Side-chain replacements in a nanobody against a Sulfolobales GCN5-related N-acetyltransferase

The binder covers a surface of the GCN5-related N-acetyltransferase from Sulfolobales that is formed by helices, a strand and adjoining loops, where charged side chains lie alongside nonpolar ones. It is a nanobody (VHH) of 122 residues, and numbering runs sequentially along each chain instead of following an antibody scheme. All structures and binding effects described here come from computation, not measurement.

Target sequence: MLIRKAEPKDIDSVADMFERMYTLNSEFDPLLQVHDEISERLKRSLVEDLKSEDSLVAVAEDGGKVIGAVRVRLERREYYIPEKMAVIEEIYVMPGYRREGVGEKLVDFVISELSKKGARSIMARFPAKNIIAESFYRKRGFREIHYEFIKRI

Starting binder sequence: QVQLQESGGGLVQPGGSLRLSCSASGSISGIREMGWYRQALGKQRELVANIFRNGRKIYIDSVKGRFTISRDNAKNMVYLQMNSLKPEDTAVYFCNANKGFYISYTDEDEYWGQGTQVTVSS

The two are predicted to dock like this:
């Protein structure tokens, strides 16, 4: 198994994986419903992000087949230091590979790449009710920094 | 504990049809995703189709229009209707059920069946 930066040839596989992730996220809250155009929007954003210094897309490959993916984007924080903060926006591992530490390796890879560029911290964003994602990140030394609350009006 | 049992595999001529069934039993209330995977001889296992708790279905391109995944919640069954079968569809087909935790699992979060052979040959 190889962890590497994504290439243009990976865009369709990565977009499919992220669509699956967002589909599962819809189970956590009715305001996390998947947009009808999600596949095309993911592909468009991935094309842009592969060209950007403000993002990092990585894949896990086994036998030439992409089996997991992660996307990190820099988020601007106008009123805090550091003003740019890396955020794990998406992470997905195919069924059958989720007990082999692929998620951990993807996170370790993006942390390593970001450290080479001078980053000293990284955030992860995930649905509030996804307790398995919470447990995963806490075991890896992540802690809460910000809450977002929702109220219907 | 979830147990999965596949059935409906067999030998069929090109252009033929088969319907695979996956029976789920045990503690199924937390399952968010079910699907069919296949493994041809000497190849890696690959996704074929998934069905999510909200009813959304996703297929790989090579089976779109030929295969249909469906679910009967009253019977705890997931089906794969396979039409217009081709020799390249020959594989062992596995049912998967999981709790939709897409980063990592414990042993209680993902389950596989034993597989059913599908052979498409003239």
């Amino acid at each position: 198994m190889l962890i590497r930066k994504a290439e243009p040839k990976d865009i369709d596989s990565v977009a499919d994986m992220f669509e699956r992730m967002y589909t599962l996220n819809s189970e956590f809250d009715p305001l996390l419903q998947v947009h009808d155009e999600i596949s095309e929007r993911l592909k468009r954003s991935l094309v842009e992000d592969l060209k950007s210094e403000d993002s990092l897309v990585a894949v896990a490959e086994d036998g030439g087949k992409v089996i997991g993916a992660v996307r990190v984007r820099l988020e601007r924080r106008e009123y805090y230091i550091p003003e740019k903060m890396a955020v794990i926006e998406e992470i997905y591992v195919m069924p059958g590979y989720r007990r082999e530490g692929v998620g951990e390796k993807l996170v370790d890879f993006v942390i390593s790449e970001l450290s080479k560029k001078g980053a000293r911290s990284i955030m992860a964003r995930f649905p509030a009710k996804n307790i398995i994602a919470e447990s995963f990140y806490r075991k890896r030394g992540f802690r809460e920094i910000h809450y977002e609350f929702i109220k219907r009006i | 504990q979830v147990q999965l049992q596949e059935s409906g595999g067999g030998l069929v001529q090109p252009g033929g049809s088969l319907r695979l069934s996956c029976s789920a039993s045990g503690s199924i209330s937390g399952i968010r995703e079910m699907g069919w995977y296949r493994q041809a001889l000497g190849k890696q296992r690959e996704l074929v189709a998934n069905i999510f708790r909200n009813g959304r279905k996703i297929y790989i391109d090579s089976v779109k229009g030929r295969f249909t995944i469906s679910r009967d919640n009253a019977k705890n069954m997931v089906y794969l209707q396979m039409n217009s079968l081709k020799p390249e569809d020959t594989a062992v087909y596995f049912c998967n059920a999981n709790k939709g935790f897409y980063i990592s699992y414990t042993d209680e979060d993902e389950y596989w069946g034993q597989g059913t052979q599908v052979t498409v040959s003239s």

In the starting model, the binder's CDR2 loop lies along the target helix that runs through Glu19 to Glu27. CDR3 reaches the same helix, the stretch from Ile91 to Arg99 and the helix bearing Ile132, while the framework rests against target Met94 and Pro95. Each trial makes one replacement in the parent sequence, meaning the best design so far, and is compared with it.

Trial 1 makes I31A in CDR1, where Ile31 has no lasting contact with the target. The replacement is predicted neither to help nor to hurt binding, and it is not kept. Ala31 also stays clear of the target. Elsewhere, binder Arg32 gains a salt bridge to target Glu27 and binder Tyr105 loses its hydrogen bonds to target Arg98, but the side chain at position 31 itself appears to contribute little.

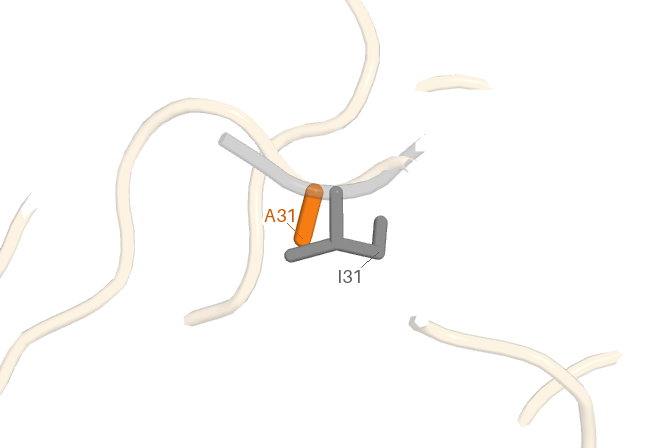
I31A, with the old side chain gray and the new one orange; target residues, blue in close-ups, are too distant to appear here. Dashes in these pictures mark polar contacts in a single prediction; the text goes by what most predictions agree on, which may be fewer bonds.

Trial 2 makes I58M in CDR2, where Ile58 lies against target Glu19 and Arg20. In the model this replacement strongly favors binding, and the variant becomes the parent sequence. Met58 touches the same residues, so its contacts do not explain the gain. An unbranched, flexible side chain may settle along these long charged residues more easily than β-branched isoleucine.

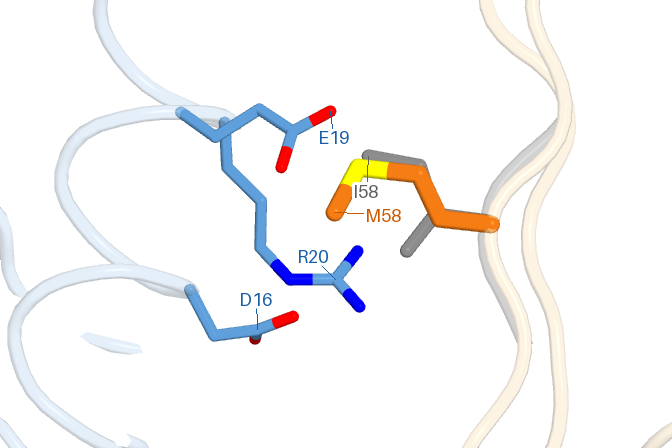
I58M beside target Asp16, Glu19 and Arg20.

Trial 3 makes D107E in CDR3, where Asp107 forms a salt bridge with target Arg99. If this replacement is made, binding is expected to be comparable, so the parent sequence stands. The longer Glu107 keeps the charge but holds no stable contact, which suggests that the salt bridge is worth little.

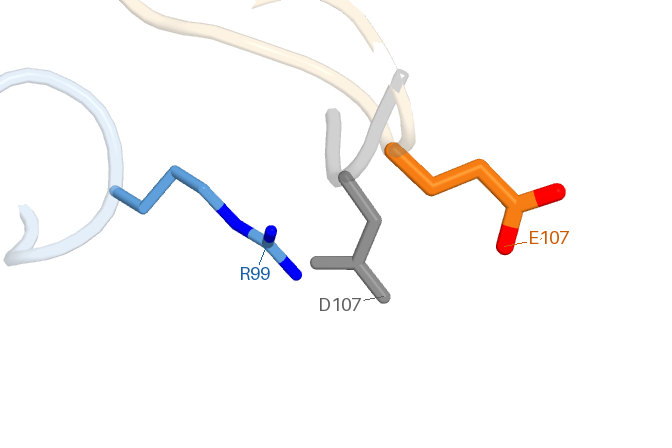
D107E beside target Arg99.

Trial 4 makes F101Y in CDR3, where Phe101 rests on target Ile132. The variant and the parent sequence are predicted to bind about equally, and Phe101 stays. Tyr101 still rests on Ile132, although the backbone of binder Arg45 loses a hydrogen bond to target Lys65. The shared ring probably supplies the contact, with the hydroxyl adding little.

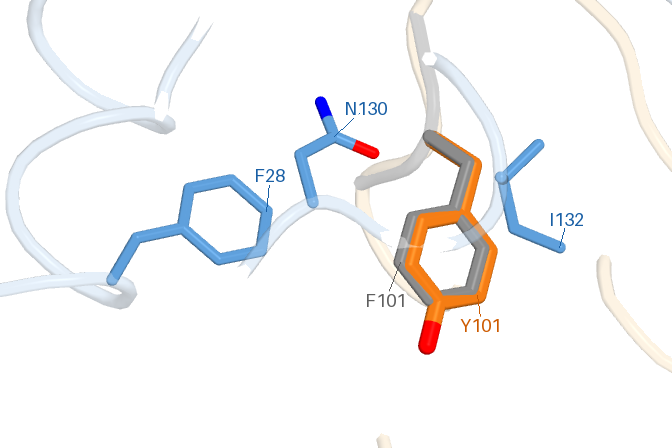
F101Y with target Phe28, Asn130 and Ile132.

Trial 5 makes Y102K in CDR3. Tyr102 sits among target Met21, Leu24, Asn25 and Tyr92, hydrogen-bonds to Asn25, and pairs its backbone with that of Val93. The computed effect is a large reduction in binding, and the variant is dropped. Lys102 loses all of these contacts and only grazes target Arg98. A largely nonpolar pocket that suits an aromatic ring is probably a costly place to bury a charge.

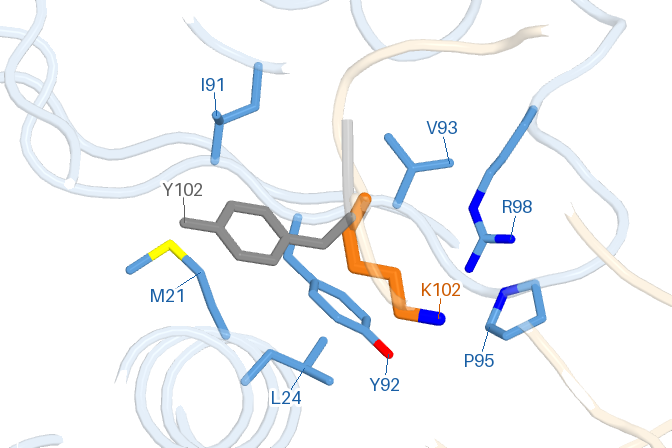
Y102K with target residues including Met21, Leu24, Tyr92, Val93 and Arg98.

Trial 6 evaluates T106S in CDR3, where Thr106 only brushes target Arg99. Predicted binding is essentially unchanged, and the parent sequence is retained. Ser106 makes the same marginal contact, so the threonine methyl group seems to do no work at the interface.

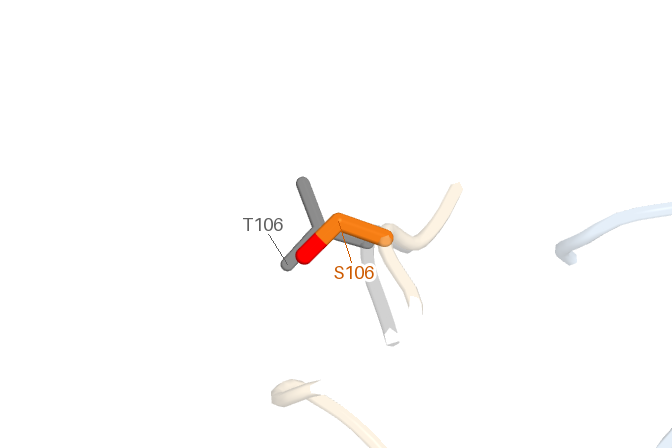
T106S, with no target residue near enough to be drawn.

Trial 7 makes R32L in CDR1, where Arg32 leans on target Glu27. This replacement has a neutral influence on modelled binding and is not carried forward. Leu32 leans on Glu27 as well, suggesting that the contact needs no positive charge, perhaps because binder Arg53 already forms a salt bridge with that glutamate.

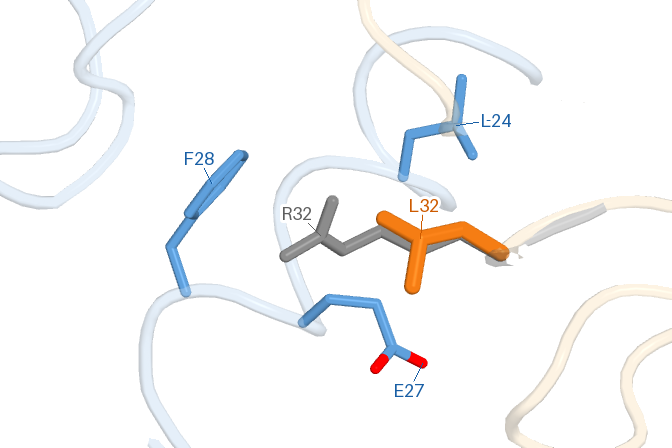
R32L with target Leu24, Glu27 and Phe28.

Trial 8 makes D107S, removing the carboxylate that pairs with target Arg99. With this replacement, predicted binding is comparable, and Asp107 stays. Ser107 touches Arg99 without a salt bridge. As with glutamate, losing the ion pair seems to cost little, as is common where water competes for surface charges.

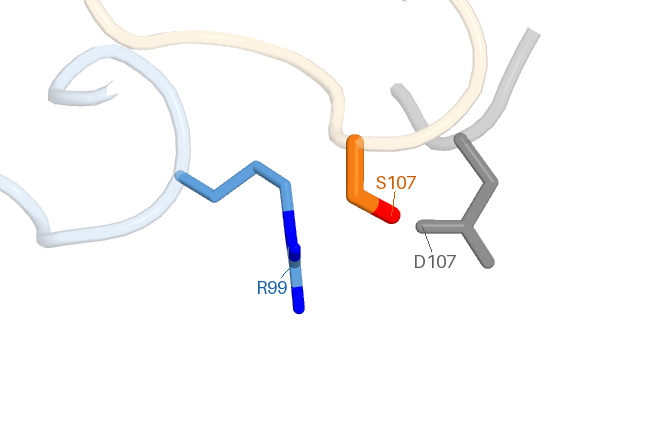
D107S beside target Arg99.

Trial 9 makes Y105S in CDR3. Tyr105 lies against target Arg98 and Arg99, and its hydrogen bonding to Arg98 includes a backbone-to-backbone link. The variant is predicted to bind far more tightly and becomes the parent sequence, now I58M/Y105S. Ser105 keeps only the backbone link, while binder Asn98 gains a hydrogen bond to target Arg98. The ring may have crowded that arginine, in which case a small side chain would let the loop sit better despite touching less.

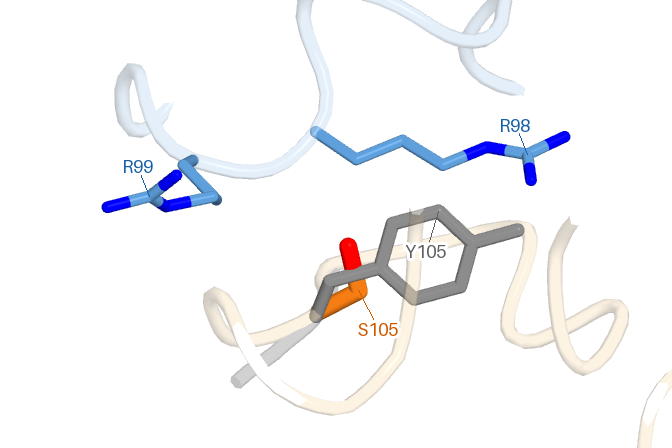
Y105S with target Arg98 and Arg99.

Trial 10 makes M58I, restoring the starting residue where Met58 lies against target Glu19 and Arg20. The effect is to reduce predicted binding, so Met58 is kept. Ile58 touches the same residues, and binder Leu47 gains contact with Arg20. The preference for methionine thus holds alongside Ser105, and probably reflects shape and flexibility.

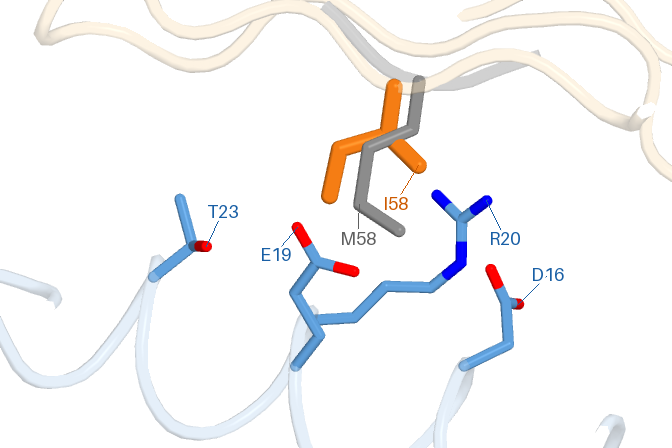
M58I with target Asp16, Glu19, Arg20 and Thr23.

Trial 11 evaluates M58E, placing an acid where methionine meets target Glu19 and Arg20. It neither helps nor hurts computed binding, and Met58 remains. Glu58 lies against Arg20 and forms a salt bridge with it, but also approaches the like charge of target Asp16, and binder Asn50 loses its hydrogen bond to Arg20. These effects may cancel, with the unbranched glutamate otherwise fitting much as methionine does.

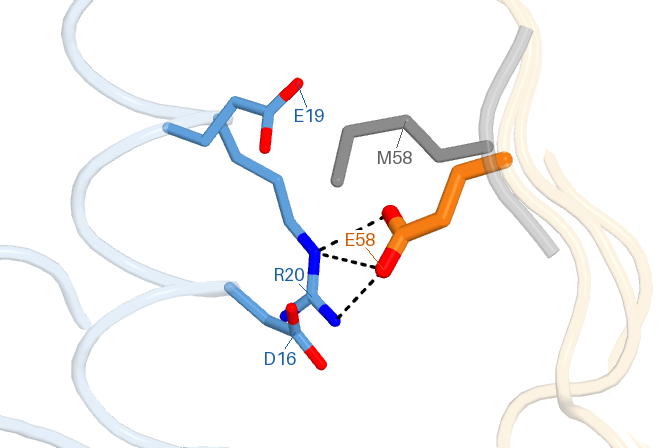
M58E with target Asp16, Glu19 and Arg20.

Trial 12 makes G100N in CDR3, where Gly100 lightly touches target Leu24 and Arg98. The replacement disfavors binding in the model and is discarded. Asn100 finds no lasting partner, binder Asn98 loses its hydrogen bond to target Arg98, and binder Ile103 loses contact with target Tyr137. Glycine may allow a loop shape or close approach that positions these neighbors.

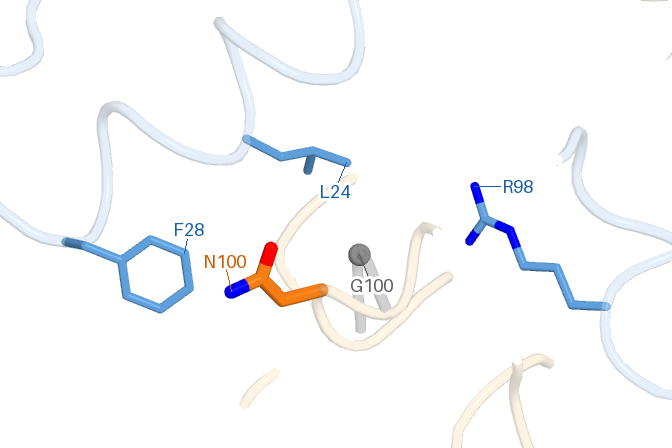
G100N with target Leu24, Phe28 and Arg98.

Trial 13 makes D107G; in the current parent sequence, Asp107 only skims target Arg99. If the side chain is removed, binding is expected to be similar, and the replacement is not adopted. Gly107 skims Arg99 too, and binder Ser105 comes to rest against target Arg98. Together with the glutamate and serine variants, this points to a tolerant position.

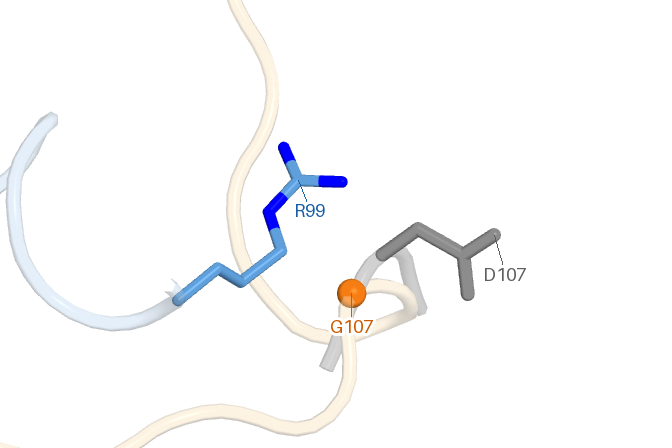
D107G beside target Arg99.

Trial 14 makes Y102W. Here Tyr102 sits among target Met21, Leu24, Asn25 and Tyr92, with hydrogen bonds to Asn25 and Asn130 and a backbone link to Val93. The variant is predicted to bind far more weakly than the parent sequence, which is retained. Trp102 keeps the packing and the backbone link, reaches target Phe28 and hydrogen-bonds to the Ile91 backbone, but loses the bonds to the asparagines. Binder Ile103 also leaves target Ala133 and Tyr137. The larger ring probably disturbs the local fit while failing to replace the tyrosine hydroxyl.

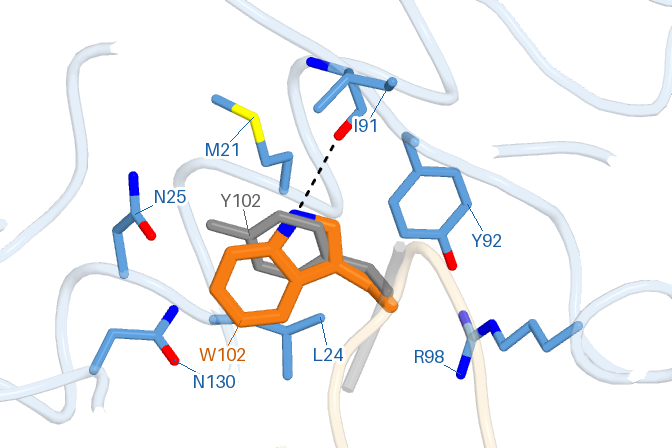
Y102W with target residues including Met21, Leu24, Asn25, Ile91, Tyr92 and Asn130.

Trial 15 makes M58F, putting a ring where Met58 meets target Glu19 and Arg20. This greatly reduces modelled binding, and the variant is set aside. Phe58 touches the same residues, but among other shifts, hydrogen bonds are lost from binder Gln44 to the target Asp62 backbone, from binder Arg45 to target Lys65, and from binder Tyr102 to target Asn130. A rigid, bulky side chain may alter how the whole nanobody sits.

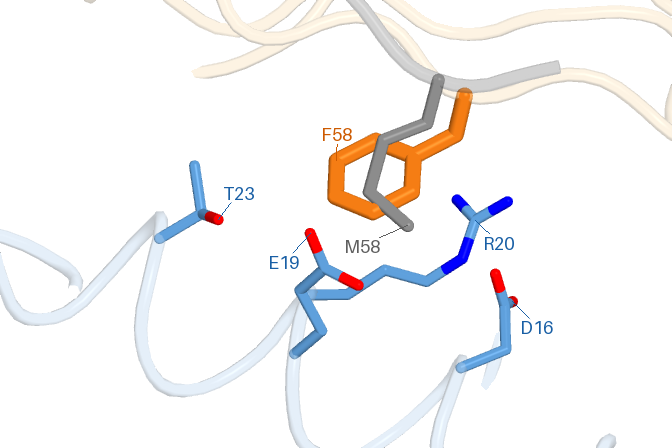
M58F with target Asp16, Glu19, Arg20 and Thr23.

Trial 16 evaluates K99R in CDR3, where binder Lys99 has no persistent contact with the target. It is predicted neither to help nor to hurt, and lysine stays. The arginine likewise finds no partner, which probably explains why exchanging one positive side chain for another matters little.

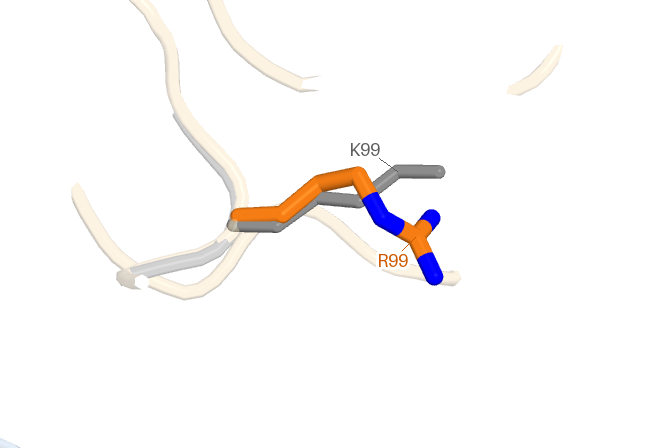
K99R, with no target residue near enough to be drawn.

The best design overall is I58M/Y105S. It is predicted to bind far better than the starting nanobody, and its interface is modelled with confidence.

Final binder sequence: QVQLQESGGGLVQPGGSLRLSCSASGSISGIREMGWYRQALGKQRELVANIFRNGRKMYIDSVKGRFTISRDNAKNMVYLQMNSLKPEDTAVYFCNANKGFYISSTDEDEYWGQGTQVTVSS

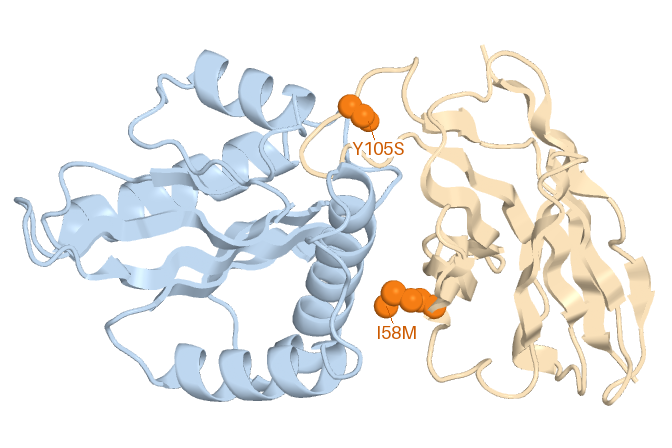
The whole final complex, with the target pale blue, the binder pale orange and the I58M/Y105S side chains as orange spheres.

The predictions favor a binder anchored by tyrosine at position 102, with its ring among target Met21, Leu24 and Tyr92 and hydrogen bonds to Asn25 and Asn130. They favor glycine at 100 and a small serine at 105, which preserves the backbone link to target Arg98. At position 58 they favor a flexible, unbranched side chain beside target Arg20, with methionine and glutamate faring about equally. The modelled interface also rests on binder Ile103 in a nonpolar patch around target Phe136, on binder Phe52, Arg53 and Arg56 along the Glu19 to Glu27 helix, and on binder Tyr37 and Trp112 against target Pro95, although no trial tests these positions.

The predictions argue against lysine or tryptophan at binder position 102, asparagine at 100, tyrosine at 105, and isoleucine or phenylalanine at 58. Positions 31, 32, 99, 101, 106 and 107 tolerate the replacements tried without gaining from them. On this surface, predicted binding appears to depend more on how well a side chain fits than on added bulk or an extra salt bridge.